# Nanobody recognition of a HigA family addiction module antidote protein

The target, a HigA family addiction module antidote protein from Acetobacteraceae: MTKPRIRTHPGEVLLEEFMRPLALSANALARDLAVPPNRITAIINPVAPRSITPDTALRLSRYFGTTPEFWMNLQAAHDLSKAQAESAERIAAEVQPRAA

The starting nanobody (both chains are numbered sequentially as shown): QVQLVESGGGLVQPGGSLRLSCAASGFTVSTSTMGWFRQDPGKEREFVAALKAPSGSTAYADSVKGRFTISRDNAKNTLYLQMNNPKPEDTAVYYCARIVPRLTSIYGGLYFYWGQGTQVTVSS

A model of the two together, with the target as the first chain:
Amino acid sequence: MTKPRIRTHPGEVLLEEFMRPLALSANALARDLAVPPNRITAIINPVAPRSITPDTALRLSRYFGTTPEFWMNLQAAHDLSKAQAESAERIAAEVQPRAA
Amino acid sequence: QVQLVESGGGLVQPGGSLRLSCAASGFTVSTSTMGWFRQDPGKEREFVAALKAPSGSTAYADSVKGRFTISRDNAKNTLYLQMNNPKPEDTAVYYCARIVPRLTSIYGGLYFYWGQGTQVTVSS
Repeated sequence: MTKPRIRTHPGEVLLEEFMRPLALSANALARDLAVPPNRITAIINPVAPRSITPDTALRLSRYFGTTPEFWMNLQAAHDLSKAQAESAERIAAEVQPRAA
Repeated sequence: QVQLVESGGGLVQPGGSLRLSCAASGFTVSTSTMGWFRQDPGKEREFVAALKAPSGSTAYADSVKGRFTISRDNAKNTLYLQMNNPKPEDTAVYYCARIVPRLTSIYGGLYFYWGQGTQVTVSS
């Protein structure tokens, strides 16, 4: 089984590709999204980033002109790749394919 | 086609004022996030200010807060940068930008349409 790389967390994309080019602080973004500042700081945390929820994805999409699916798909891709890297061999040992 | 034409640059004394203009065509300024950036020779472009559409919220680099103001005139389809109390370190080529998201299924970020730039020189 080929181990995939862990895909970029959407918080890193948010910080590096959206916030930094506009000099947008976590506090300023949270104000503009009408959310508590810790929601943004938790999402962009480089060590233990929190997941982007659908509510946050809707707010980010309206604010930056993306789709909400952009954020949710990045989150899903990250989570799946991490789970594959951490658990794929264990799951393969525990679960056998069902015969057609 | 998108075009951005900056004007209003020139020589200014420290402590004076200068207003840069950015005439836009090919899109409506009030529907796009717009920005001002500046560049010294041999360096990367530096963020100065942004105006988010349609909300009108603004962001400024720390180095210019309280001195520079970004604004727009929707009737003239024009973006402005009011530069009050300029300092010698504000000397640069100033660029207007239209800022739009560019996304793929696996990544994304902001794309910039740039003007040609206007030179601002603050005498030392």

All structures and outcomes here are computed, and no statement about binding rests on an experiment.

## Trial 1: K52L/S105R/Y107F

With K52L/S105R/Y107F, predicted binding is much weaker, and the starting design remains the running best. In that design, K52 in CDR2 rests against target Y63. In CDR3, S105 has no consistent partner, while Y107 lies against target V13 and E17 and hydrogen-bonds to E17. The variant has no reliably modelled placement. Phenylalanine lacks tyrosine's hydroxyl, which suggests a lost hydrogen bond, but any of the three edits could contribute.

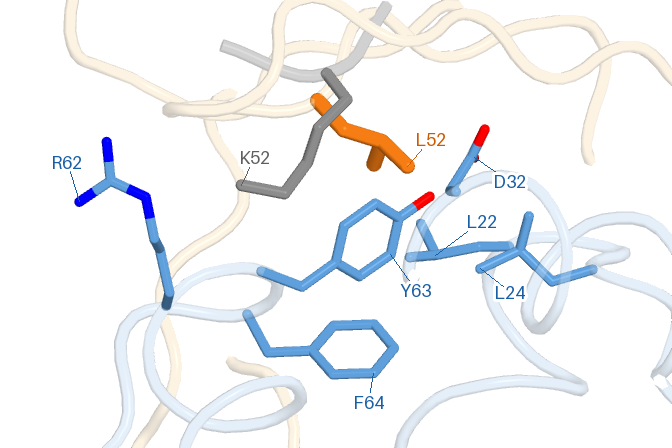
K52L is shown near target L22, L24 and Y63, with the old side chain gray, the new one orange and target residues blue. Only one of the repeated predictions is pictured each time, with dashes for its possible hydrogen bonds; only those that persist from model to model count as bonds in the text.

## Trial 2: I106Y/G109S

The CDR3 pair I106Y/G109S is expected to help, and both edits enter the running best. Binder I106 only grazes target L74, whereas Y106 lies against target R7 and A77. Binder S109 settles against target E17, which the glycine hardly reached, and binder P101 gains contact with target T66. An aromatic ring offers a broad face to an arginine and a small helical side chain, a plausible source of the gain, though the serine may share the credit.

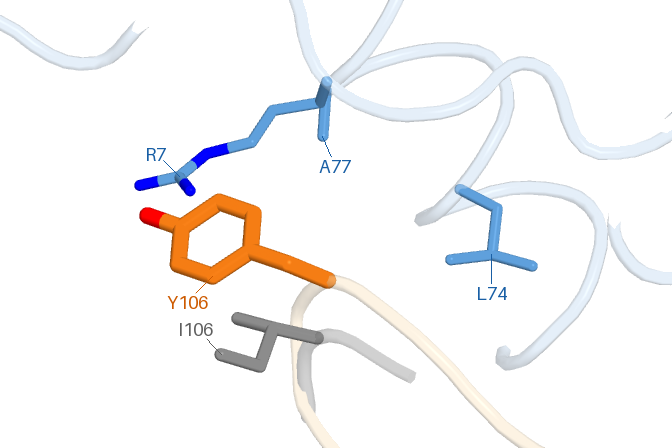
I106Y is shown with target R7, L74 and A77.

## Trial 3: Y107F/S109G

Computed binding goes down sharply with Y107F/S109G, so neither edit is kept. In the running best, binder Y107 contacts target T8, V13 and E17, hydrogen-bonding to the glutamate, and binder S109 also leans on E17. The variant cannot be positioned with confidence. Since the starting design has a defined interface with G109, suspicion falls mainly on the missing hydroxyl at binder position 107.

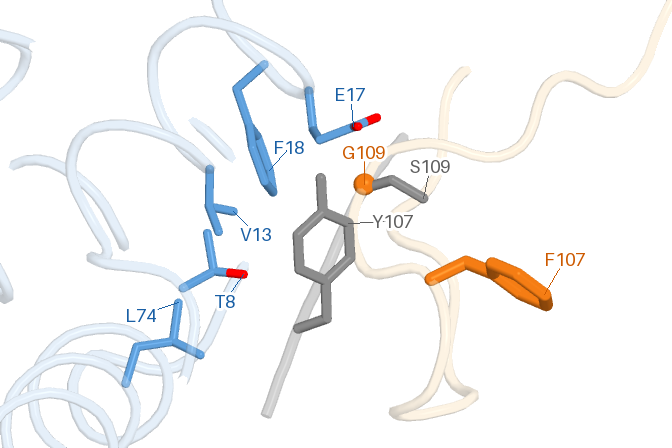
Y107F/S109G is shown near target T8, V13, E17 and F18, with the variant laid onto the earlier design's pose.

## Trial 4: K52I

The single CDR2 edit K52I is predicted to be highly advantageous and is carried forward. The lysine contacts only target Y63; isoleucine keeps that partner and adds target L22 and L24. Binder S55 and S57 also come to rest on Y63, while binder F112 loses its packing against target P21.

A patch of leucines and a tyrosine probably suits a branched hydrocarbon better than a charged amine, which is costly to shield from water. Leucine at this position accompanied two other edits in trial 1, so that result does not contradict the inference.

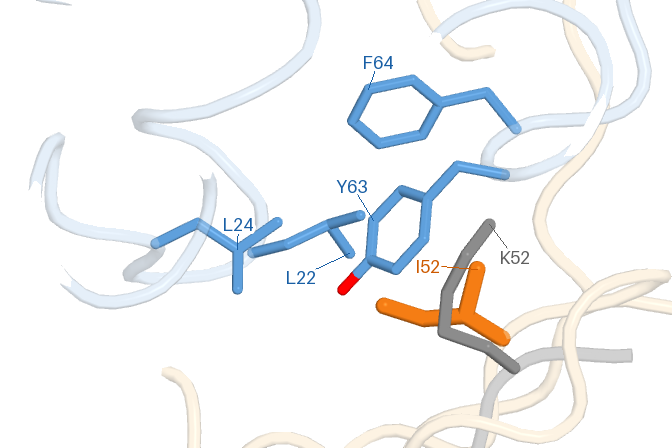
K52I is shown with target L22, L24, Y63 and F64.

## Trial 5: S105N/Y107W/G108D

The variant S105N/Y107W/G108D ranks far worse and is set aside. In the running best, binder S105 just brushes target L74, and binder G108 sits close to target V13, E17, F18 and F70 with little contact. No dependable complex emerges for the variant. Tryptophan changes the size and hydrogen-bonding geometry of binder position 107, while aspartate brings negative charge near target E17 and several nonpolar side chains. Either could be disruptive.

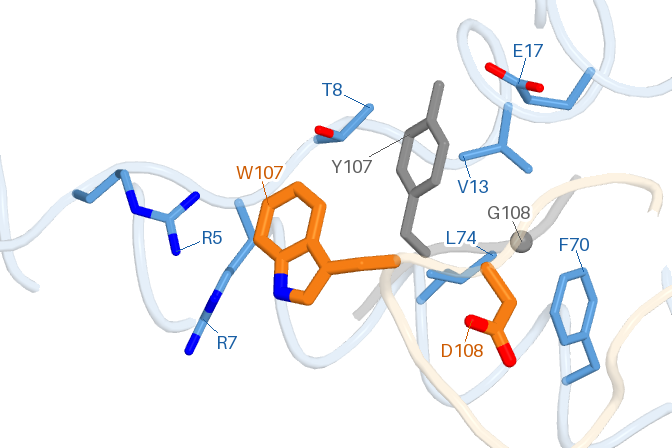
Y107W/G108D is shown near target T8, V13, E17 and F70.

## Trial 6: A53I/G108Y

A53I/G108Y is expected to hurt badly, leaving the running best unchanged. Binder A53 in CDR2 lightly touches target Y63, F64 and G65, and binder G108 skirts the surface around target V13 and F18. Enlarging both leaves the nanobody without a trustworthy placement. Light contact need not mean spare room: either small residue may be what lets its loop approach closely.

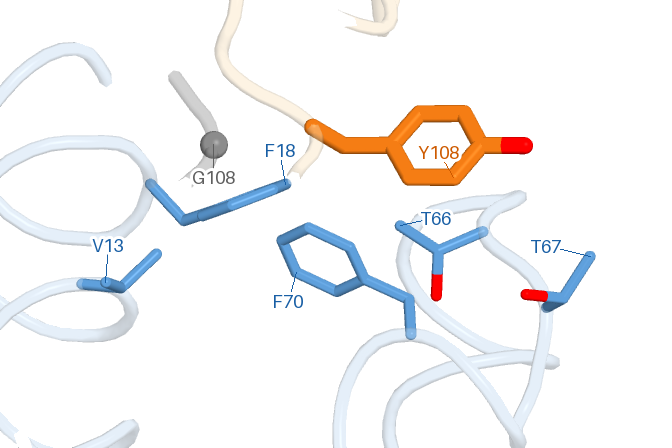
G108Y is shown near target V13, F18, T66 and F70.

## Trial 7: S57T/Y106R/L110H

Predicted binding is far weaker for S57T/Y106R/L110H, and the edits are dropped. Beforehand, binder S57 meets target Y63, binder Y106 meets target R7 and A77, and binder L110 nestles among target E17, F18, P21 and L22. The variant's position is uncertain. Arginine might repel target R7, and histidine is a polar replacement in largely nonpolar surroundings, but their effects cannot be separated from each other or from the threonine's.

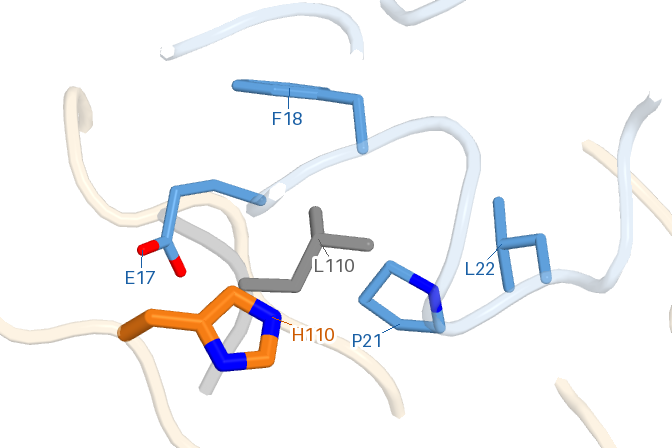
L110H is shown near target E17, F18, P21 and L22, with the variant laid onto the earlier design's pose.

## Trial 8: A53G/S57Y/S105Y

With A53G/S57Y/S105Y, computed binding goes up, and all three edits join the running best. Binder Y57 retains the serine's contact with target Y63 and extends to target D32, packing against it and hydrogen-bonding to its backbone. Binder G53 has no persistent partner, binder Y105 only skims target N73 and L74, and binder S55 loses its contact with Y63.

The longer reach of Y57, with a ring for packing and a polar tip, is the most visible explanation, although no variant tests it alone.

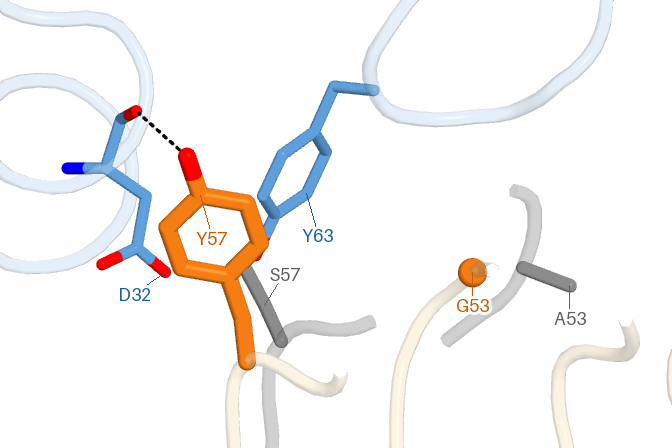
S57Y and A53G are shown with target D32 and Y63.

## Trial 9: Y107R

On its own, Y107R is predicted to be severely damaging, and the tyrosine stays. The arginine loses the packing against target T8, V13 and E17 along with the hydrogen bond, and only grazes target F70 and L74. A positive charge might seem a natural partner for E17, yet no such pairing appears in the model. The site seems to need tyrosine's shape and precisely placed donor more than an opposite charge.

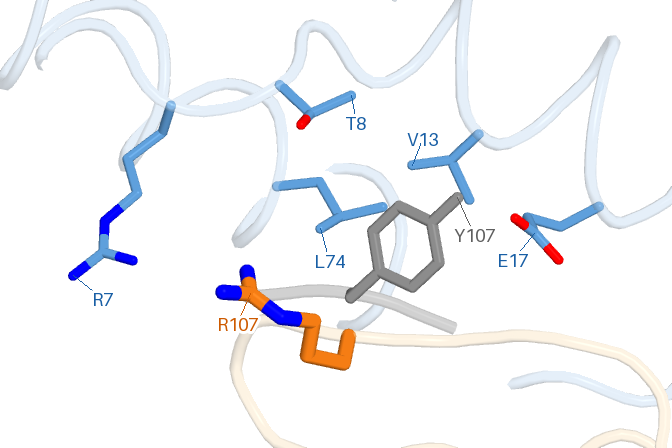
Y107R is shown near target T8, V13, E17 and L74.

## Trial 10: Y106L/Y107P/G108F

Y106L/Y107P/G108F ranks much worse than the running best and is discarded. It removes the binder ring lying against target R7 and A77, removes the one hydrogen-bonded to target E17, and replaces the adjacent glycine with a bulky residue. No convincing arrangement of the complex results. Proline also restricts the backbone, so both the contacts and the shape of CDR3 may suffer.

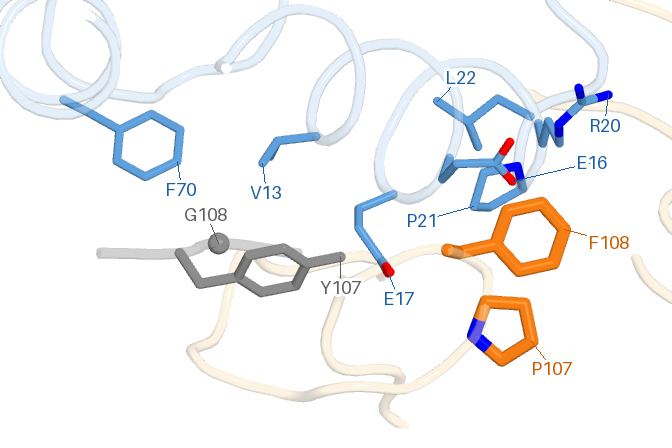
Y107P/G108F is shown near target V13, E17, L22 and F70, with the variant laid onto the earlier design's pose.

## Trial 11: F112M

The CDR3 edit F112M is predicted to be tolerated, ranking about the same, and the running best keeps its phenylalanine. By this stage binder F112 makes only glancing contact with target P21, and methionine finds no lasting partner. The position appears peripheral, with little for this exchange to lose or gain.

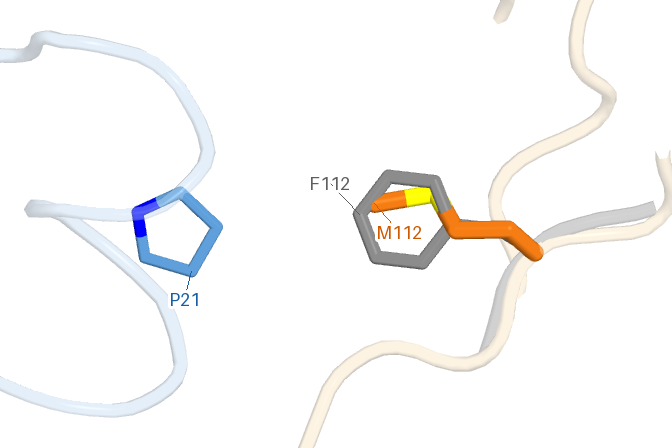
F112M is shown with target P21.

## Trial 12: T104V/L110A

Computed binding falls steeply with T104V/L110A, which is not adopted. Binder T104 scarcely reaches target F70, whereas binder L110 packs against target F18 and L22. The variant yields no reliable complex. Alanine is probably too short to cover that hydrophobic patch, although valine's lack of the threonine hydroxyl could also affect the loop.

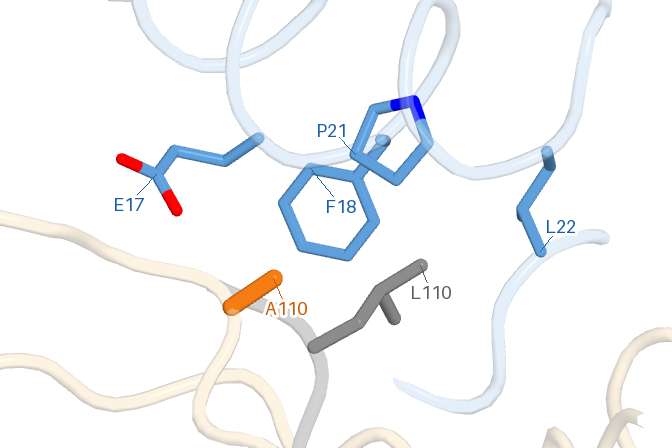
L110A is shown near target E17, F18, P21 and L22.

## Trial 13: Y106D/Y107H/G108N

The edits Y106D/Y107H/G108N are expected to hurt greatly, so the running best stands. The binder gives up the tyrosines that cover target R7 and A77 and target T8, V13 and E17, and its placement becomes uncertain. In principle, aspartate could pair with R7 and histidine could donate a hydrogen bond to E17. These smaller polar residues may fail to replace the rings' packing, and asparagine may crowd the glycine's place.

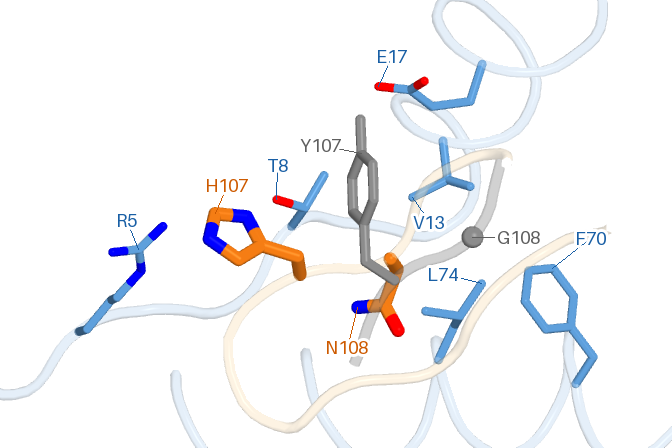
Y107H/G108N is shown near target T8, V13, E17 and F70.

## Trial 14: G108L/L110T

For G108L/L110T, predicted binding is much weaker, and neither edit is retained. Leucine adds bulk where binder G108 passes close to target V13, F18 and F70, while threonine shortens the side chain covering target F18 and L22 and makes it more polar. The model offers no confident placement. Every replacement at these two binder positions has ranked poorly, but always alongside other edits, so their individual importance remains an inference.

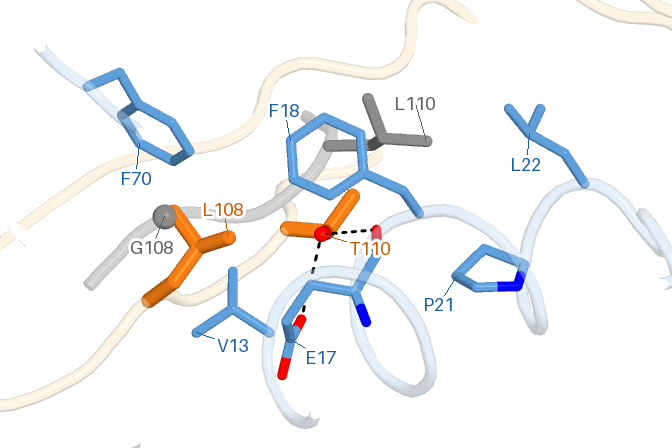
G108L/L110T is shown near target V13, F18, L22 and F70.

## Trial 15: Y107L

Y107L alone ranks far worse and is rejected. The binder tyrosine's contacts with target T8, V13 and E17 give way to a complex that cannot be modelled reliably. Leucine is hydrophobic but has neither a flat ring nor a hydrogen-bond donor. Together with Y107R and the combined edits to phenylalanine, tryptophan, proline and histidine, this suggests a specific need for tyrosine.

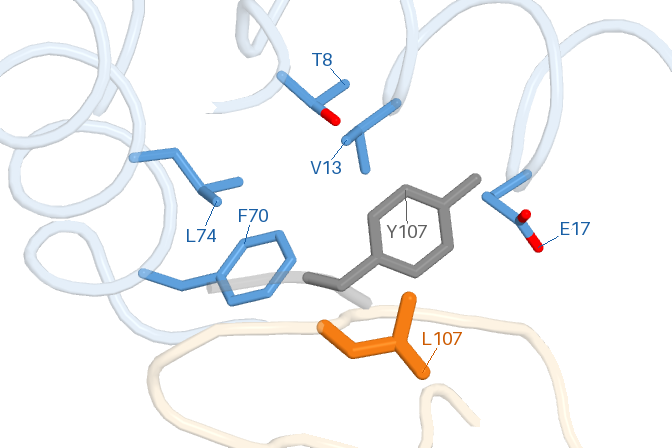
Y107L is shown near target T8, V13, E17 and F70.

## Trial 16: Y105S/Y106P

Y105S/Y106P is predicted to be strongly damaging and is not carried forward. Binder Y105 has only faint contact with target N73 and L74, while binder Y106 rests on target R7 and A77. The variant lacks a well-defined placement. Earlier running bests carry S105, so proline is the likelier cause, removing the ring and constraining the loop beside binder Y107.

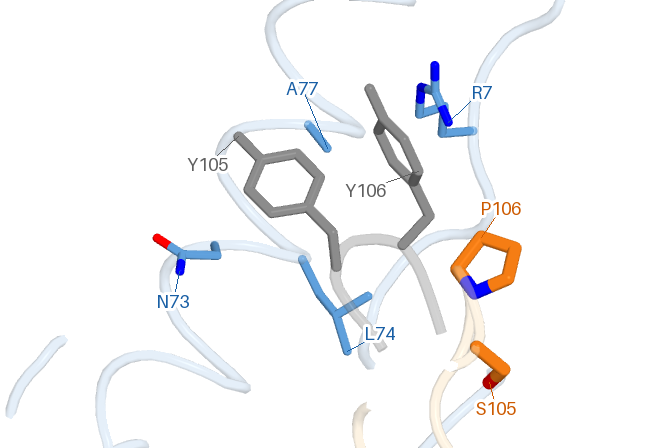
Y105S/Y106P is shown near target R7, N73, L74 and A77.

## The resulting design

The overall best is the design from trial 8, carrying K52I/A53G/S57Y/S105Y/I106Y/G109S. It ranks far better than the start, and its interface is predicted with confidence.

Its sequence: QVQLVESGGGLVQPGGSLRLSCAASGFTVSTSTMGWFRQDPGKEREFVAALIGPSGYTAYADSVKGRFTISRDNAKNTLYLQMNNPKPEDTAVYYCARIVPRLTYYYGSLYFYWGQGTQVTVSS

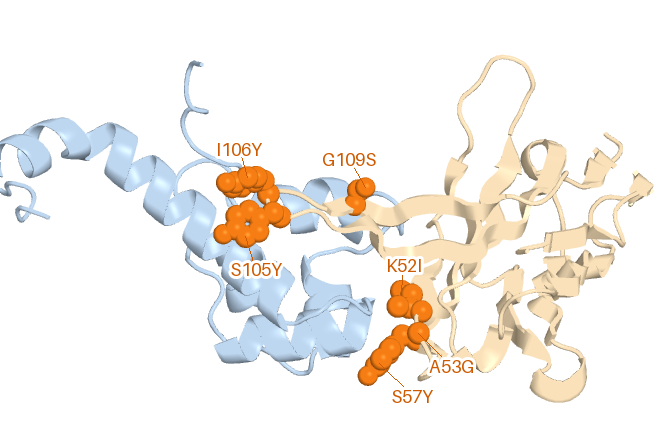
The whole final complex is shown with the target pale blue, the binder pale orange and the side chains that differ from the start as orange spheres.

## What this target wants from a binder

The predictions favor hydrophobic cover around target L22. Binder I52 meets target L22, L24 and Y63, and it is the one gain traced to a single edit. Framework F47 contacts target L22 and A23, and binder L110 contacts target F18 and L22. Binder P101 and L103 add nonpolar contact at target T66, with L103 also reaching F70, though F47, P101 and L103 are never varied.

They also favor well-placed tyrosines. Binder Y107 has the firmest support, packing against target T8, V13 and E17 and hydrogen-bonding to E17, which the small binder S109 also touches. Binder Y106 covers target R7 and A77, and binder Y57 bridges target Y63 and the backbone of D32; both are supported only by combined edits.

The predictions argue against replacing binder Y107 or keeping lysine at position 52. More tentatively, they discourage any side chain at binder position 108, bulk at 53, loss of the ring at 106, and short or polar residues at 110. Position 112, at the edge of the interface, accepts either phenylalanine or methionine with little predicted difference.